Scientist: What can a binder do with a tryptophan in a loop at the target's binding site? The target is a pyridoxamine 5'-phosphate oxidase N-terminal domain-containing protein from Bacteria, and the chain used may be only one domain of it.
Target sequence: MSRRDKIRLTEEEITEFLRSSKTMICVSNGRNGHPHPMPMWFAVDDDNTVYMTTFRKSQKINNLRSDPRVSLLVETGEIYQELKSFLFYTEAEIIDDIDTTVDVMFRISLHRGEVTPDQEKAVKENLQRTAGKRVVMKFPPGKVVSWDHSKLGGVY
Starting minibinder: DDDDDDEIAELVNDMFIFEDIKEILANDERTEEDEEEARSLIAQLKNSPLARPLADYLRDNGFDDLIEALQ

Colleague: That is the target's Trp41. In the starting design, the binder's Met15, Phe16 and Glu19 all lie against it. Nearby, the binder's Asp20 forms a salt bridge with the target's Arg134. These binder residues belong to its first helix, as does every position discussed here unless I say otherwise. The poses and the outcomes alike come from a structure prediction model, not from measurement, so whether any of these designs really binds is unknown.

Scientist: The first step is Ala9→Tyr/Asn13→Lys/Phe16→Asn/Asp20→Arg. Stronger binder, weaker binder, or no change?

Colleague: Weaker binder, by a wide predicted margin, so the starting design stays the best so far. There, Ala9 rests on the target's Ala122, Val123 and Asn126, Asn13 touches Asn126, and Phe16 covers Trp41, Met105 and Leu127. The model finds no trustworthy placement for the variant, so its new contacts can't be read. Arg20 would probably repel the target's Arg134, but four substitutions change together and none can be singled out.

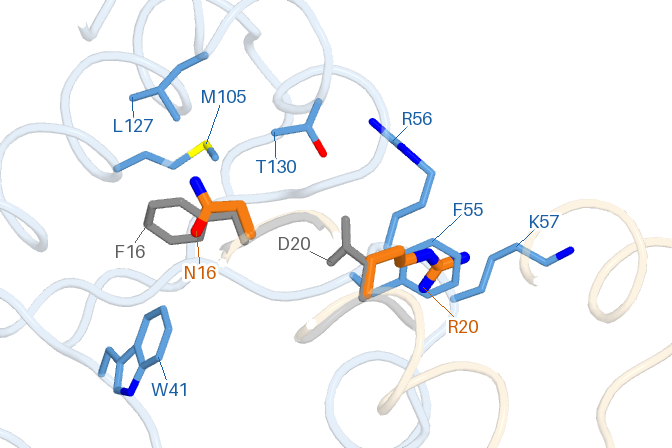
Phe16→Asn and Asp20→Arg, with the variant laid onto the earlier design's pose: old side chains gray, new ones orange, and target residues, including Trp41, Phe55 and Leu127, blue. The close-ups each come from a single predicted structure, whose polar contacts are dashed; some don't hold up in repeat predictions, and the text doesn't count them.

Scientist: Next, Asp3→Glu/Asn13→Asp. Better, worse, or tie?

Colleague: Worse, the model predicts, and neither substitution is kept. Position 3 has no steady contact before or after. Asp13 gains a salt bridge with the target's Arg129 and a hydrogen bond to its Thr130. Meanwhile the binder's Glu10 loses its own salt bridge with Arg129 and its hydrogen bond to Asn126. Perhaps one charge pair is simply traded for another, though that alone doesn't explain a drop.

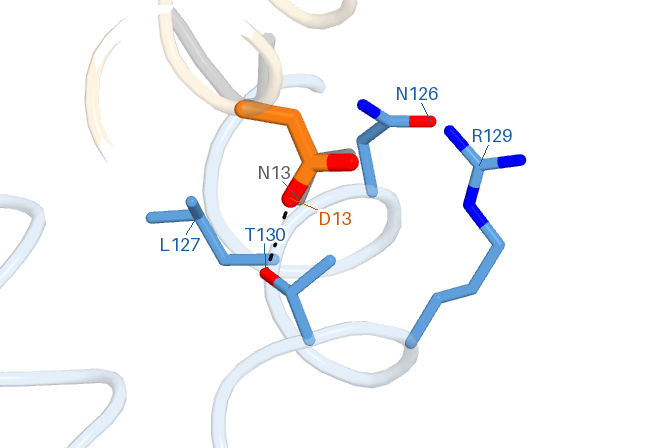
Asn13→Asp beside the target's Asn126, Leu127, Arg129 and Thr130.

Scientist: How does Asn13→Thr/Met15→Tyr/Glu19→Lys/Asp20→Val alter the way the binder recognises the target?

Colleague: Recognition worsens greatly in the prediction, and the starting design remains the reference. Thr13 hydrogen-bonds to the target's Asn126 and to the backbone of Asn126 and Leu127. Tyr15 stays on Trp41 but leaves Glu114, and Lys19 still touches Trp41. Val20 rests on Phe55 and Arg134 without the salt bridge. A likely factor is that valine offers Arg134 neither a charge nor a polar group, but the four effects can't be separated.

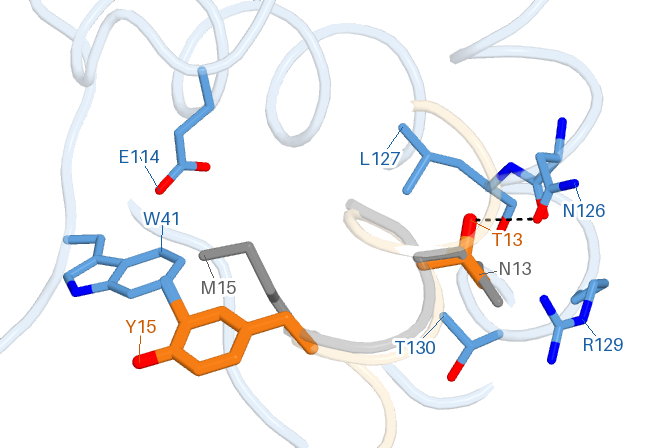
Asn13→Thr and Met15→Tyr, with the target's Trp41, Glu114, Asn126 and Leu127.

Scientist: Does Asp6→Leu/Glu10→Gln/Glu19→Gln/Asp20→Asn give better affinity than the best design so far?

Colleague: No, about equal affinity is predicted, and the set is not carried forward. Asn20 loses the salt bridge but still touches the target's Phe55 and hydrogen-bonds to Arg134. Gln19 stays on Trp41 and hydrogen-bonds to Arg134 too. Gln10 keeps only a faint contact with Asn126, and Leu6 has no steady one. The new polar contacts with Arg134 may offset the lost charges.

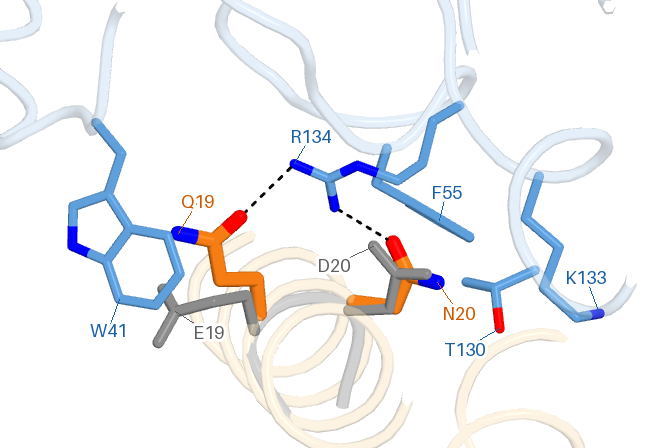
Asp20→Asn and Glu19→Gln near the target's Trp41, Phe55 and Arg134.

Scientist: Ile8→Thr/Asn13→Asp: stronger binder, weaker binder, or no change?

Colleague: A weaker binder, by prediction, so both are dropped. Ile8 rests on the target's Gln119, while Thr8 only grazes it, along with Glu114 and Val115. Asp13 again pairs with Arg129 and hydrogen-bonds to Thr130, and Glu10 again loses its contacts with Asn126 and Arg129. The binder's Asn27, in the loop after the helix, gains a hydrogen bond to the backbone of Lys57. With gains and losses this mixed, the contacts don't explain the result.

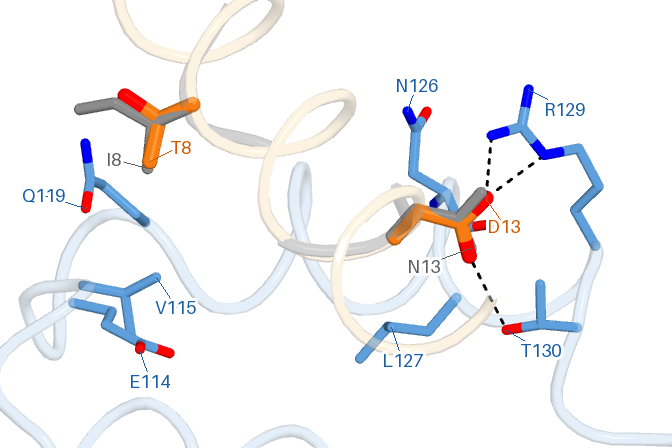
Asn13→Asp and Ile8→Thr, with the target's Gln119, Asn126, Arg129 and Thr130.

Scientist: Then Glu19→Ile/Asp20→Tyr. Better, worse, or tie?

Colleague: Much worse, as modelled, and the starting design still leads. Ile19 keeps its place on the target's Trp41. Tyr20 touches Phe55 and Lys133, but the salt bridge with Arg134 is gone. The binder's Phe16 also loses Trp41 and Arg134. Tyrosine is far larger than aspartate, so it may be disturbing its neighbors, though Ile19 could contribute.

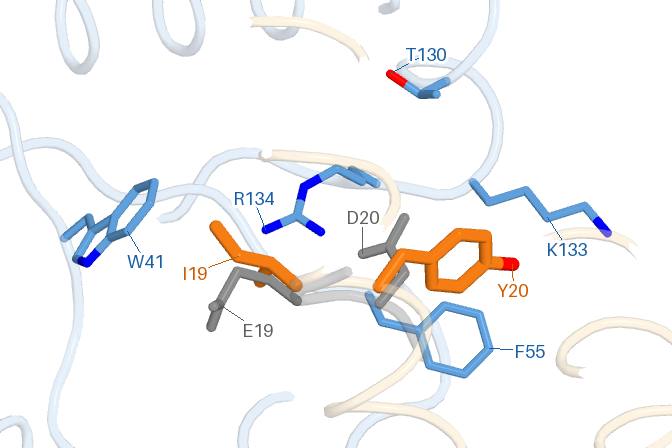
Asp20→Tyr and Glu19→Ile near the target's Trp41, Phe55, Lys133 and Arg134.

Scientist: How does Asp6→Met/Ala9→Leu/Ile17→Thr/Asp20→Glu alter recognition?

Colleague: Recognition is predicted to worsen greatly, and nothing is kept. Again the model can't place the variant reliably. In the design it came from, Ala9 sits on the target's Ala122, Val123 and Asn126, while Asp6 and Ile17 make only faint contacts. Leucine may be too big for the spot Ala9 fills. Glu20 keeps the negative charge, so losing that charge can't be the cause here.

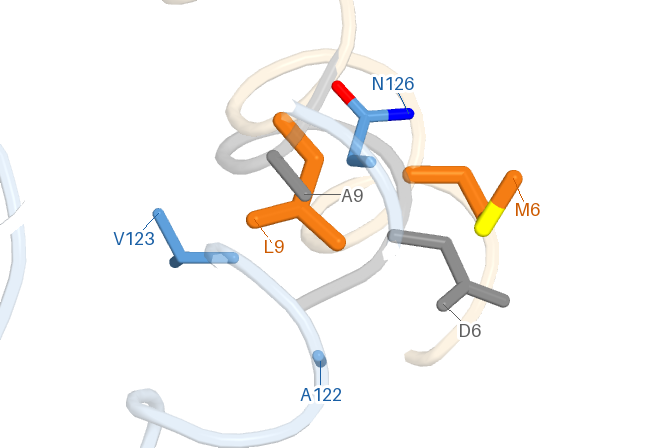
Ala9→Leu and Asp6→Met beside the target's Ala122, Val123 and Asn126.

Scientist: Does Ala9→Ser/Val12→Met/Asn13→Ser/Asp34→Leu give better affinity?

Colleague: No, poorer affinity is predicted, and the best design so far is unchanged. Ser9 hydrogen-bonds to the backbone of the target's Ala122 and Val123, and Ser13 to Asn126. Met12 reaches Ser109, Glu114 and Val115, which Val12 mostly misses. On the binder's second helix, Leu34 touches Phe55 and Lys57 but gives up Asp34's salt bridge with Lys57. Glu10 loses its pairing with Arg129 as well. Losing two charge pairs may outweigh the gains.

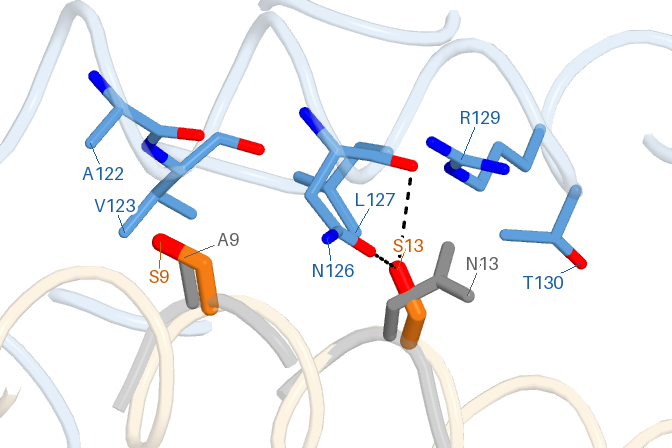
Ala9→Ser and Asn13→Ser, with the target's Ala122, Val123, Asn126 and Leu127.

Scientist: Ile8→Thr/Met15→Gln: stronger, weaker, or no change?

Colleague: No change to speak of in the prediction, so the pair is not adopted. Thr8 still rests on the target's Gln119. Gln15 stays on Trp41 and exchanges Met15's contact with Glu114 for a hydrogen bond to Arg112. That exchange may be roughly even.

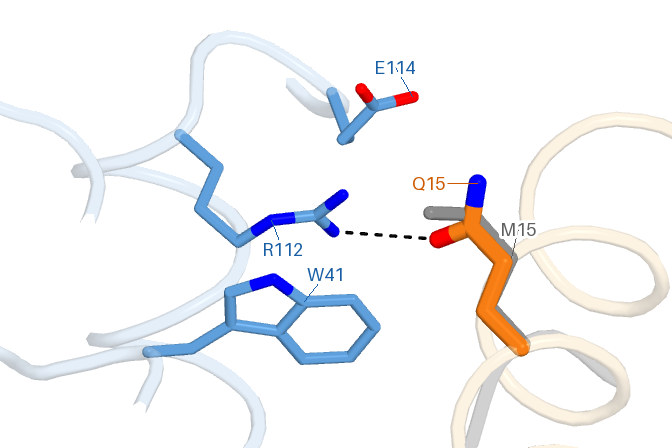
Met15→Gln beside the target's Trp41, Arg112 and Glu114.

Scientist: Now Ala9→Phe/Asn13→Thr/Phe16→Val/Asp20→Gln. Better, worse, or tie?

Colleague: Far worse, by prediction, and the starting design stays in front. No reliable pose emerges. Phe16 had covered the target's Trp41, Met105 and Leu127; valine is smaller and has no aromatic ring, so it probably covers them less well. Three other substitutions share the result.

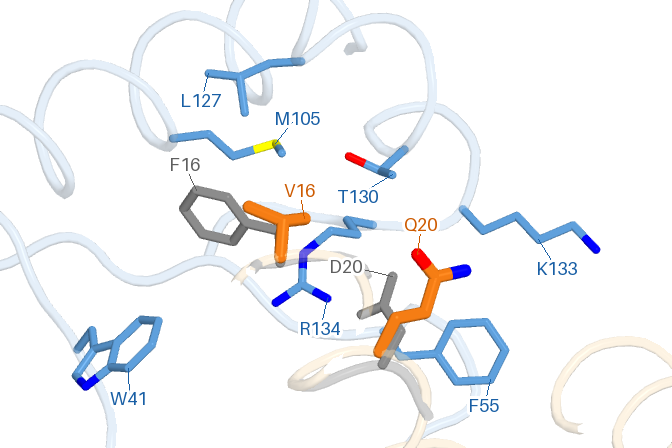
Phe16→Val and Asp20→Gln, with the target's Trp41, Met105, Leu127 and Arg134.

Scientist: How does Leu11→Tyr/Asn13→Asp/Asp14→Ser/Ala26→Val alter recognition?

Colleague: Recognition improves in the prediction, so all four are carried forward in a new best design. Asp13 touches the target's Leu127 and hydrogen-bonds to Thr130. Tyr11, Ser14 and Val26 have no steady target contact. Asn27 gains a hydrogen bond to the backbone of Lys57, while Glu10 loses its hydrogen bond and salt bridge. Asp13 also appeared in two weaker variants, so it can't be credited alone, and the contacts don't fully explain the gain.

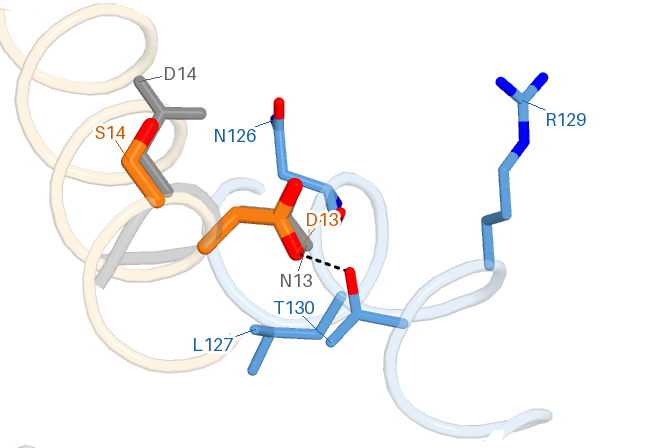
Asn13→Asp and Asp14→Ser near the target's Asn126, Leu127, Arg129 and Thr130.

Scientist: From that design, does Ala9→Gln/Asp20→Gln give better affinity?

Colleague: No, far poorer affinity is predicted, and both are rejected. Until now Ala9 lies on the target's Ala122, Val123 and Asn126, and Asp20 touches Phe55 and pairs with Arg134. The model can't settle the variant in place. Gln9 is much longer than alanine and may crowd its spot, but Gln20 changes at the same time.

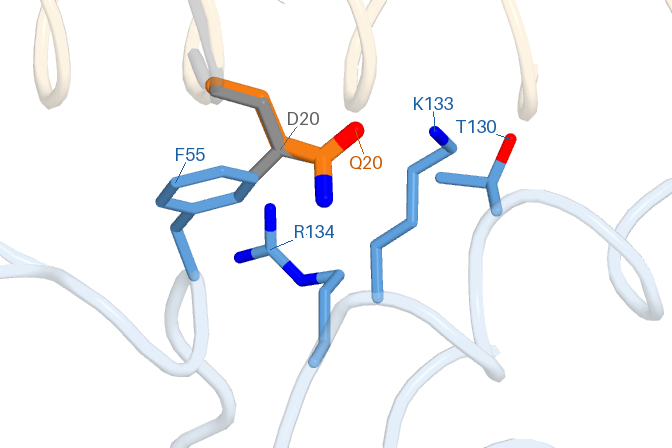
Asp20→Gln, with the variant laid onto the earlier design's pose, near the target's Phe55, Thr130, Lys133 and Arg134.

Scientist: Ala9→Thr/Asp13→Met/Phe16→Thr/Asp20→Glu: stronger, weaker, or no change?

Colleague: A much weaker binder, the model predicts, so the best design so far holds. Its Phe16 covers the target's Trp41, Met105 and Leu127, and its Asp13 hydrogen-bonds to Thr130. The variant has no dependable pose. Threonine at 16 is small and lacks the ring, which probably leaves that greasy patch poorly covered. The other three substitutions may matter too.

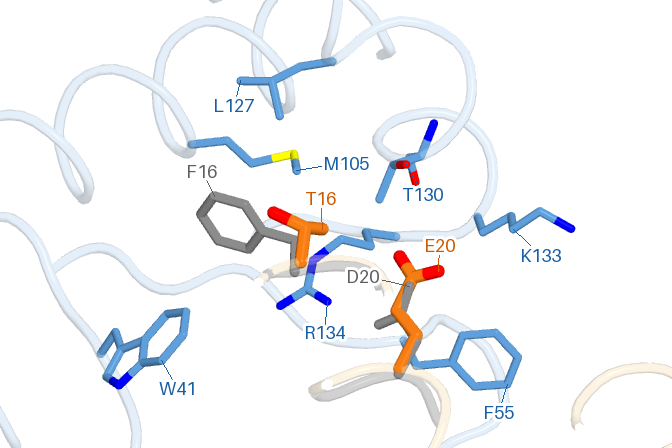
Phe16→Thr and Asp20→Glu, with the variant laid onto the earlier design's pose, near the target's Trp41, Met105, Leu127 and Arg134.

Scientist: Phe16→Met/Asp20→Met/Glu29→Val/Glu37→Asn. Better, worse, or tie?

Colleague: Much worse, in the model's estimate, and none is kept. Ala9 is untouched here, so a collapse this large doesn't require a change there. Before the step, Asp20 pairs with the target's Arg134, Glu29 in the loop with Arg31, and Glu37 on the second helix with Lys57 and Lys133. Removing three negative charges that face positive residues is a plausible cause, but the pose is too uncertain to check.

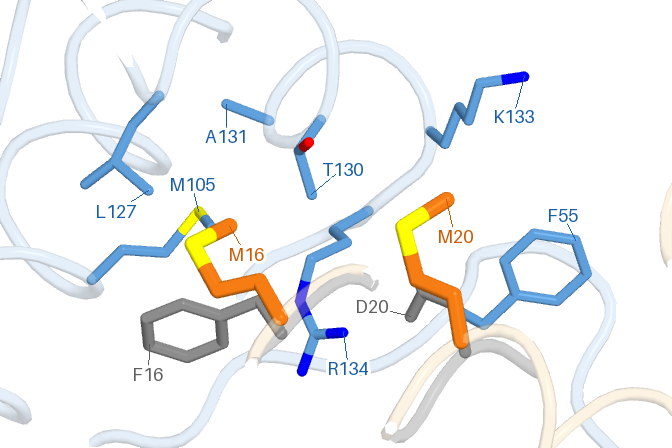
Phe16→Met and Asp20→Met, with the variant laid onto the earlier design's pose, near the target's Phe55, Met105, Leu127 and Arg134.

Scientist: How does Glu10→Lys/Glu23→Asp alter recognition?

Colleague: Recognition improves, as predicted, and both substitutions join the new best design. Asp23 keeps Glu23's contacts with the target's Phe55 and Ser58 and its salt bridge with Lys60, and adds a hydrogen bond to Thr54. Lys10, like Glu10 before it, only grazes Asn126. Elsewhere, the binder's Asp6 now hydrogen-bonds to Asn126 and its Glu29 to Asn62. The added polar contacts may help, but the two substitutions aren't tested apart.

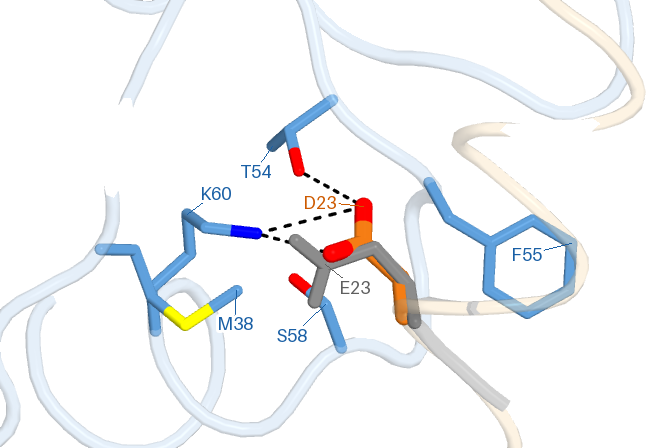
Glu23→Asp with the target's Met38, Thr54, Phe55, Ser58 and Lys60.

Scientist: And Ile8→Val/Ala9→Gly/Lys10→Glu/Asp13→Glu: does it give better affinity?

Colleague: No, poorer affinity is predicted, and the best design so far stands. Gly9 only grazes the target's Val123 and Asn126, probably because it has no side chain to fill the space. Glu13 pairs with Arg129 but loses Leu127 and the hydrogen bond to Thr130. Val8 and Glu10 make faint contacts, much as Ile8 and Lys10 did, and Asp6 loses its hydrogen bond to Asn126. The shares can't be divided.

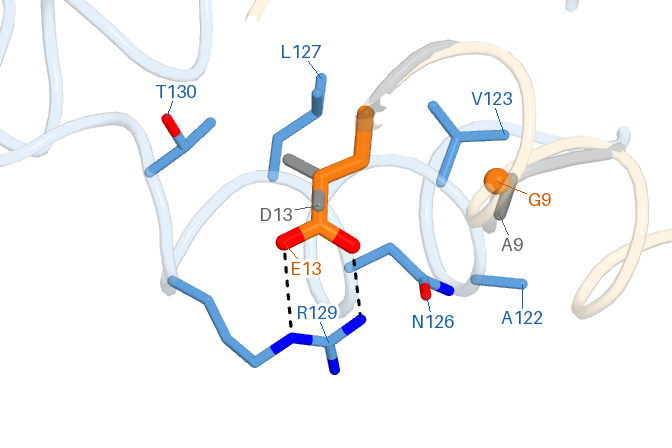
Asp13→Glu and Ala9→Gly, with the target's Ala122, Val123, Asn126, Arg129 and Thr130.

Scientist: Which design is the overall best?

Colleague: The one with Glu10→Lys/Glu23→Asp added to Leu11→Tyr/Asn13→Asp/Asp14→Ser/Ala26→Val. It is predicted to bind far better than the starting design.
Final sequence: DDDDDDEIAKYVDSMFIFEDIKDILVNDERTEEDEEEARSLIAQLKNSPLARPLADYLRDNGFDDLIEALQ

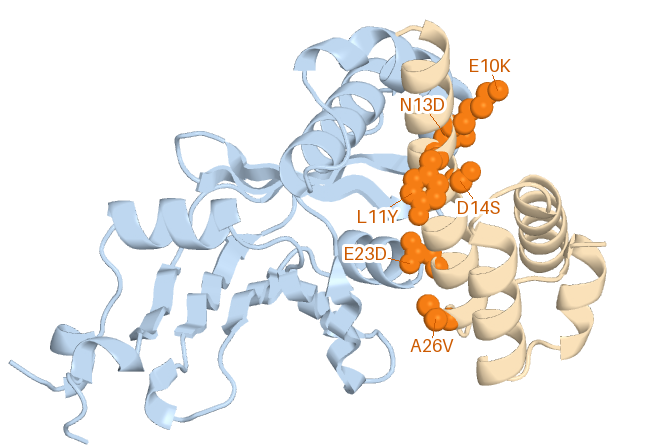
The whole final complex, target pale blue and binder pale orange, with the side chains that differ from the start shown as orange spheres.

Scientist: So what does this target want from a binder?

Colleague: The predictions favor a first helix with phenylalanine at 16, over the target's Trp41, Met105 and Leu127. Every replacement there fails badly, though always alongside a change at 20. Position 20 favors a short, polar side chain that can hold Arg134: aspartate is kept, and asparagine is tolerated in one mixed set. Longer, bulky or greasy choices there all come with large losses. Position 9 favors alanine. Bigger residues coincide with failed poses, and serine and glycine with smaller losses, but never in isolation.

Around that core, the predictions favor acids facing the target's positive residues: Asp23 toward Lys60, Glu29 toward Arg31, Asp34 toward Lys57 and Glu37 toward Lys133. Evidence for the last three is thin, since each is replaced only once, within a group. Positions 15 and 19 touch Trp41 and accept glutamine without a clear loss. Aspartate at 13 depends on its company, appearing in both weaker and stronger designs. What to avoid is crowding position 9, losing the ring at 16, or putting a positive or greasy residue opposite Arg134.